Student: The target is a cyclic nucleotide-binding domain-containing protein from Gammaproteobacteria: MDEQRIDLLMQVPVFGAIRKDIIARLVEKAPLIQVQQGDYLFHEGDKGTSMYIIESGRMSVIKHWDGDKYLLKQLSQGDCIGEMALFDFFPRSASIISTEKTELIEITAEDLLNIYHRDLEQFTLLQMNLGREVTRRLRNADERLFEKRMQTSIDGDEVSFHPYIEIKEIQH

The starting design is a 79-residue minibinder: MSEYERLKEALAELKKLPDTPLNHVRIGILIAAILYASEEDPDYDFEEENEEFLKKLFKKDPEVYKEFLERLEKARKEQ

Predicted structure:
């Protein structure tokens, strides 16, 4: 039954102040995605139109640069993935790989349109929540700092990300 | 190009797409994102840039539009 999924989603920032009945209808219609350990949800550069929220499991955010893989961060229950893709103009900025069996809810712009038609006030709150998450992602130092370091020569600087070339445990 | 500038370019491209309710929803979310991202841009005038579109988005309930503007202004000041 979807009650546990609904209760989980009520605690996610994207759904802050969103009523339970709105979330319940979203869970009813949205696919549950399962990604096995070692499999990718998507790859950097892919065209995609969905965002996801992790309901269980663990995933790693990976960037590719000059033939090497770099771990940016790890994600777990409640984390949002790929909200920039809602707009159809932003290719996936990183690869997402499961490090254990992971279940996610997939959310599309059509799902958001359904909320807009049904309850304009609740859509207004959700729109603000999503705008904040999109902007927070853009201000996330992990991805911005990685791109900045890879595009510029940085002499003498300590690298705070994991520029680890040997991510052997995360099957490619 | 900054991520804020990329969002503004994306908005311009979305506005060129067919005038459908789905695209209106996308534009509305992007407008909210741009407001949150614009804190360091003193030339950004949210109302001048977006009023016509937002009135269209919320035309079936103008009171909700007023509430939306109040919530956005409050959110911007709290950043």

How does it sit?

Tutor: Its second helix lies across the target's Phe87, Leu113, Gln127 and Thr135. Its first helix covers target Phe89, Phe90 and Leu138, while the third and fourth reach Tyr116 through Met128. All structures and outcomes here are computed, so they describe predicted rather than measured binding.

Student: What happens in the trial of E13T/L22G?

Tutor: It scores far below the start, with no reliable pose. Binder Glu13 originally touches target Phe89, and Leu22 covers Ala109, Glu110 and Leu113. Glycine probably sacrifices both packing and helix stability.

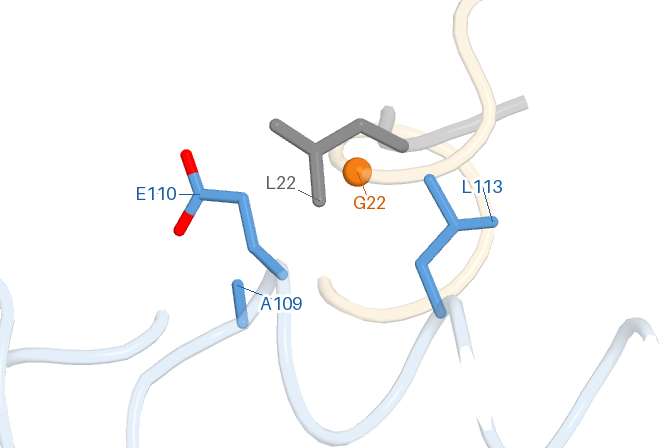
L22G laid onto the earlier pose near target Ala109, Glu110 and Leu113, with the old side chain gray, the new orange and target residues blue. Only one of the repeated predictions is pictured each time, with dashes for its possible hydrogen bonds; a bond that most other predictions lack is treated as absent in the text.

Student: And Y36T/R71Y?

Tutor: Predicted affinity is much lower, and the placement is uncertain. In the start, binder Tyr36 lies over target Gly131, Arg132 and Thr135, and Arg71 against Leu125 and Met128. Threonine may be too small to replace the ring.

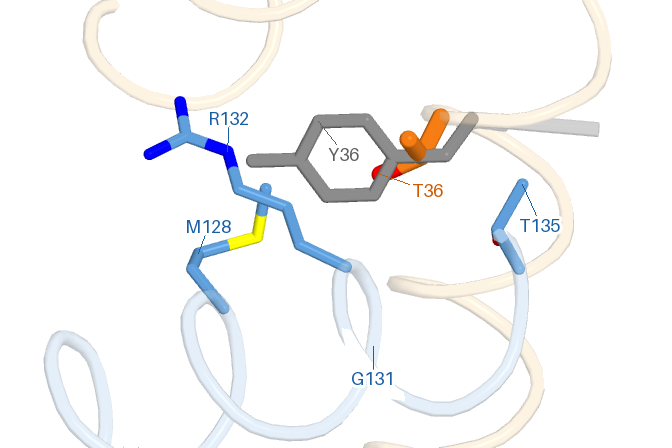
Y36T beside target Met128, Gly131, Arg132 and Thr135.

Student: What about A32Q/A37S?

Tutor: It falls far below the start, without a dependable pose. Binder Ala32 only grazes target Gln127 and Gly131, as Ala37 does Thr135 and Arg139, so lost contacts hardly explain this. Glutamine might crowd the interface.

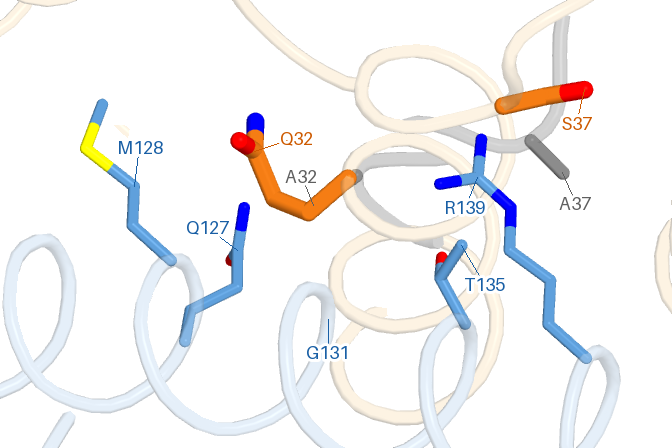
A32Q/A37S near target Gln127, Gly131, Thr135 and Arg139.

Student: How does F68S/R71E fare?

Tutor: It scores below the start. Binder Phe68 packs against target Thr124, Gln127 and Met128, with Arg71 alongside. Neither replacement holds a steady contact, suggesting that this patch prefers long or bulky side chains.

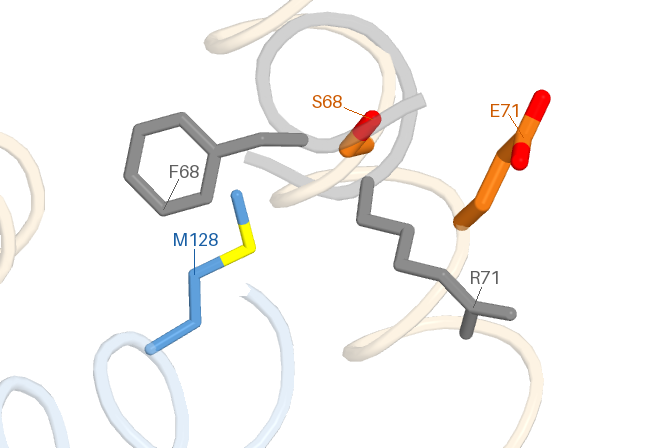
F68S/R71E near target Met128, with the old binder laid onto the new pose.

Student: And E3V/G28S?

Tutor: Predicted affinity is much higher, making this the running best. Binder Val3 gives up glutamate's salt bridge to target Arg144 but packs against Leu138 and Arg139. Ser28 keeps the backbone hydrogen bond to target Gln127 and adds packing on it and Phe123. Either mutation could be responsible.

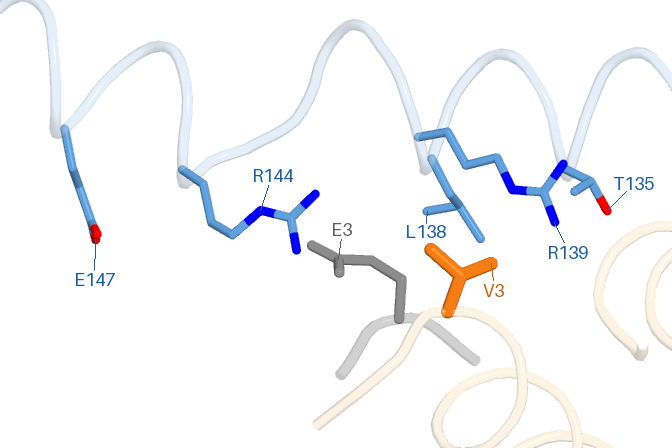
E3V near target Leu138, Arg139 and Arg144.

Student: What does L14E/I29Q do on that background?

Tutor: It scores far below the running best, and the pose changes. Binder Glu14 loses leucine's contact with target Phe89. Gln29 leaves Phe87 and Leu130 for Gly131 and a hydrogen bond to Gln127. Polar groups seem poorly suited to these greasy surfaces.

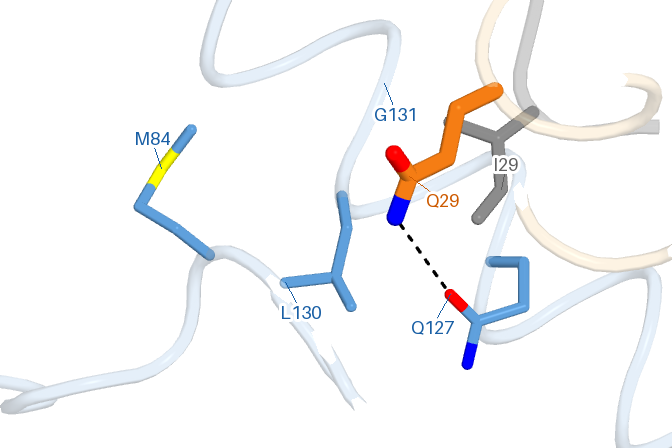
I29Q near target Gln127, Leu130 and Gly131, with the old binder laid onto the new pose.

Student: And R6A/Y36K?

Tutor: Predicted affinity drops sharply, and no trustworthy pose emerges. Binder Arg6 merely brushes target Leu138 and Asp142, whereas Tyr36 packs broadly and hydrogen-bonds to Arg132. Lysine lacks the flat ring and could repel that arginine.

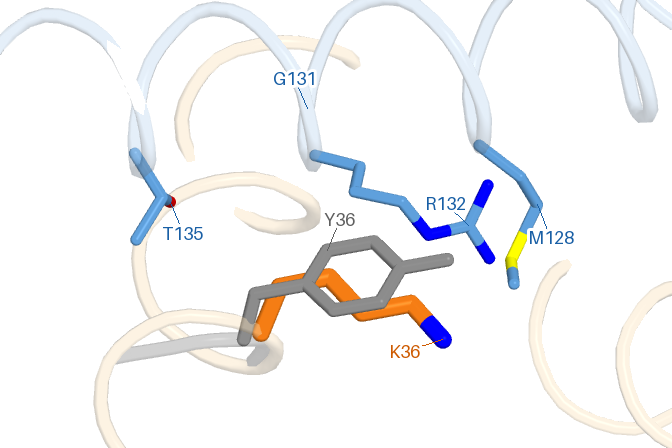
Y36K beside target Met128, Gly131, Arg132 and Thr135.

Student: What comes of L30A/V64A?

Tutor: It lands far below the running best. Binder Ala30 still touches target Phe87, and Ala64 keeps Leu120 but loses Glu121. Packing around target Gln127 also rearranges. Smaller side chains may loosen both the interface and the binder's core.

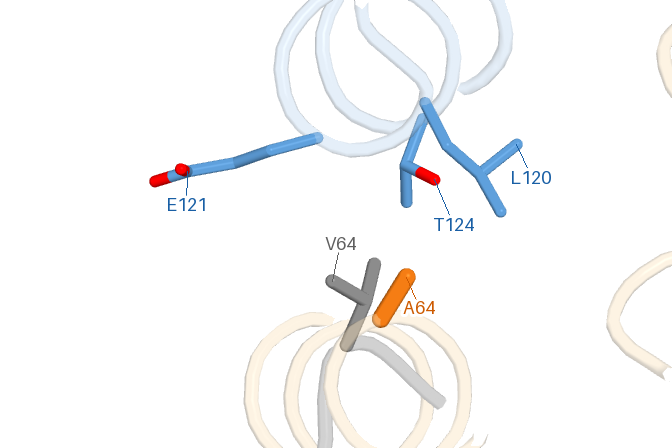
V64A near target Leu120, Glu121 and Thr124.

Student: And R26I/A33F?

Tutor: Predicted affinity is far lower, with the pose unresolved. Isoleucine cannot reproduce binder Arg26's hydrogen bond to the target's Leu86 backbone. Binder Ala33 sits against target Gly131 and Val134, where phenylalanine probably lacks room.

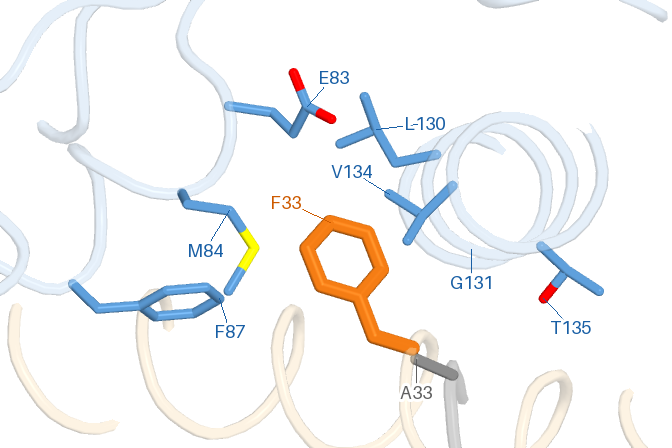
A33F near target Phe87, Gly131, Val134 and Thr135.

Student: How about R26V/A37Q?

Tutor: This too scores far below the running best and lacks a convincing pose. Binder Arg26 reaches target Leu86, Phe87 and Ala109, which a short, nonpolar valine may not manage. Gln37 also adds bulk near target Thr135 and Arg139.

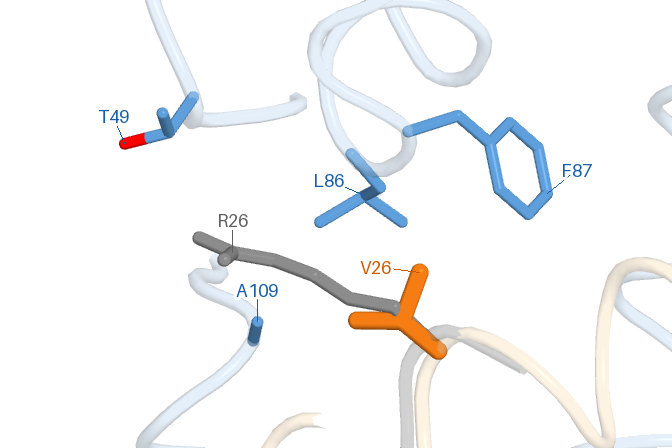
R26V near target Leu86, Phe87 and Ala109.

Student: And R71N/L72P?

Tutor: Predicted affinity is much lower, and the binder cannot be placed reliably. In the running best, Arg71 forms a salt bridge with target Glu121, and Leu72 touches Met128. Asparagine removes the charge, while proline probably disrupts the helix.

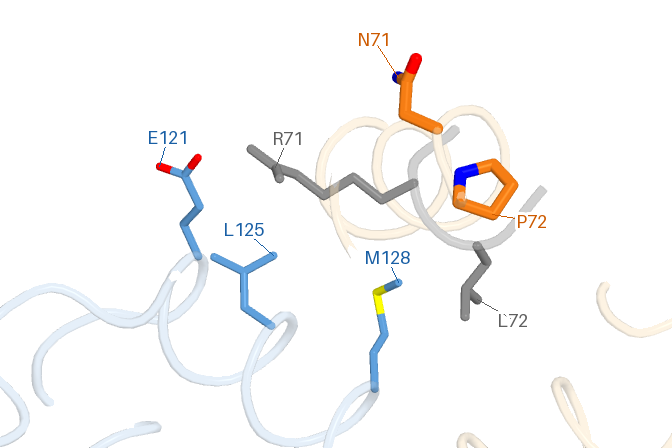
R71N/L72P laid onto the earlier pose, near target Glu121, Leu125 and Met128.

Student: What about R26K/E67K?

Tutor: It scores above the running best and takes its place. Binder Lys26 trades the hydrogen bond to target Leu86 for a salt bridge with Asp88, still touching Phe87 and Ala109. Lys67 replaces a like-charge encounter with target Glu121 with a salt bridge. Both plausibly help.

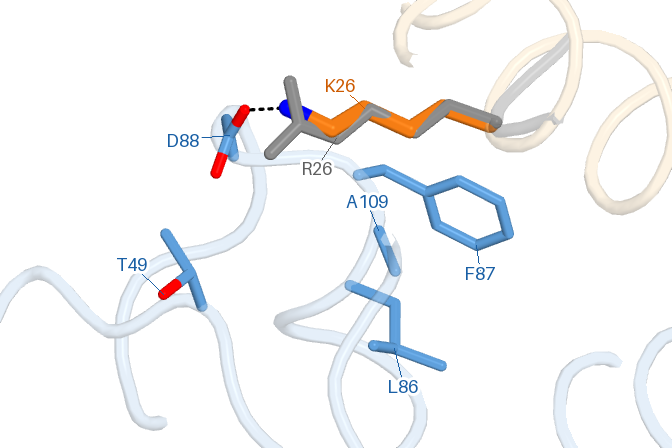
R26K near target Leu86, Phe87, Asp88 and Ala109.

Student: Then V3A/R71F?

Tutor: Predicted affinity is lower. Binder Ala3 keeps valine's partners, but Phe71 retains only target Leu125, losing Met128 and the Glu121 salt bridge. Binder Lys26's bridge to Asp88 also disappears. Lost charge pairing may explain the decline.

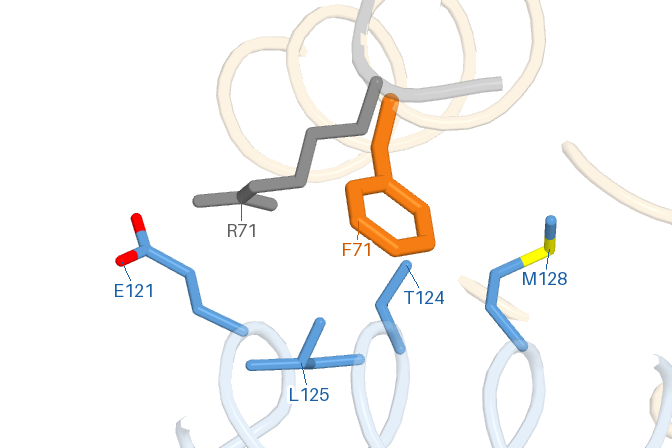
R71F near target Glu121, Leu125 and Met128.

Student: And A32G/Y36N?

Tutor: It scores far below the running best. Binder Gly32 loses alanine's packing against target Gln127. Asn36 still touches Arg132 and Thr135 but misses Met128 and Gly131, so the pair probably leaves this target helix poorly covered.

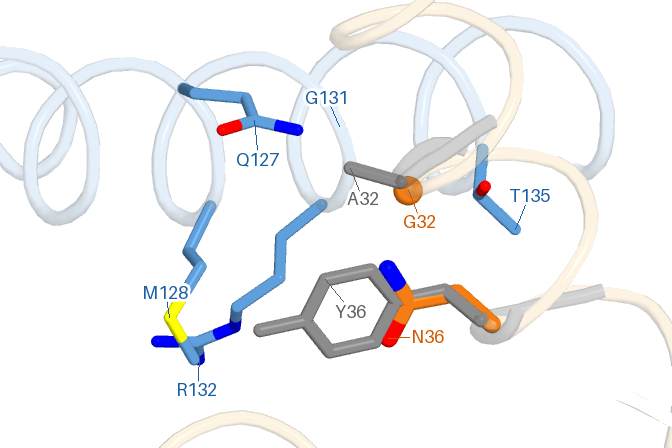
Y36N/A32G near target Gln127, Met128, Gly131, Arg132 and Thr135.

Student: What does A10M/Y36F give?

Tutor: Predicted affinity is higher, so this becomes the running best. Binder Met10 extends beyond target Phe90 to Met84 and Phe87, apparently filling a hydrophobic patch. Phe36 keeps tyrosine's packing without its hydrogen bond to Arg132, suggesting that the ring matters more than the hydroxyl.

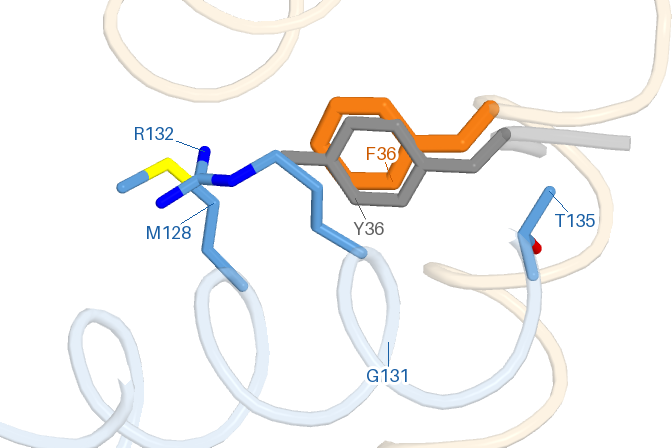
Y36F beside target Met128, Gly131, Arg132 and Thr135.

Student: And K26N/F36D?

Tutor: It scores far below the running best. Binder Asn26 hydrogen-bonds to the target's Leu86 backbone but loses Asp88 and Ala109. Asp36 gains a salt bridge to target Arg139 while binder Glu39 loses its own, and the ring's packing on Met128 and Gly131 goes. The new polar contacts seemingly cannot compensate.

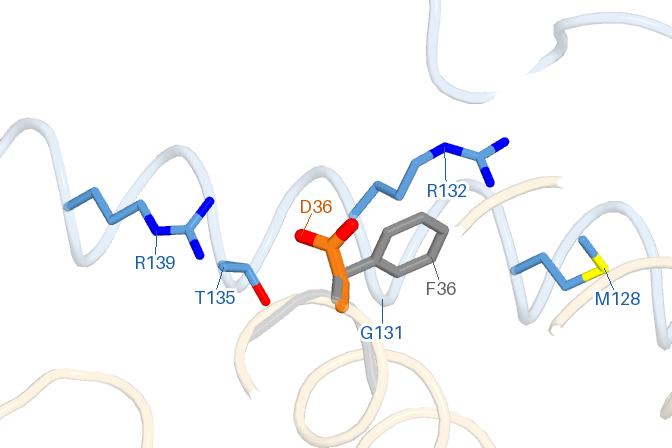
F36D near target Met128, Gly131, Arg132, Thr135 and Arg139.

Student: Which design is best overall?

Tutor: The one carrying E3V/A10M/R26K/G28S/Y36F/E67K, which scores far above the start with a confidently modelled interface: MSVYERLKEMLAELKKLPDTPLNHVKISILIAAILFASEEDPDYDFEEENEEFLKKLFKKDPEVYKKFLERLEKARKEQ

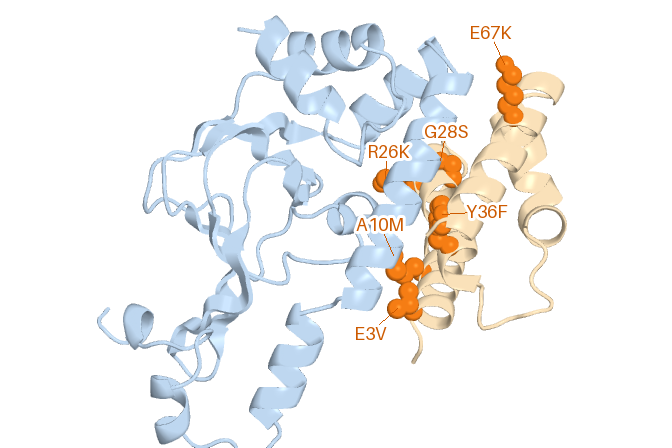
The whole final complex, with the target pale blue, the binder pale orange and side chains that differ from the start as orange spheres.

Student: So what does this target want from a binder?

Tutor: Mutations came in pairs, so each position's role is an inference. The predictions favor hydrophobic side chains at binder positions 10, 14, 29 and 30 against target Met84, Phe87, Phe89 and Phe90, with Val3 by Leu138, Leu22 by Leu113 and Val64 by Leu120. Along the target helix from Phe123 to Thr135, they favor small residues at binder 28, 32 and 33, and aromatic rings at 36 and 68. Long, positive side chains suit binder 26, near target Asp88, and 67 and 71, near Glu121.

They disfavor shrinking hydrophobic residues or making them polar, giving up the ring at 36, crowding the alanines at 32 and 33, and introducing glycine or proline into the contacting helices.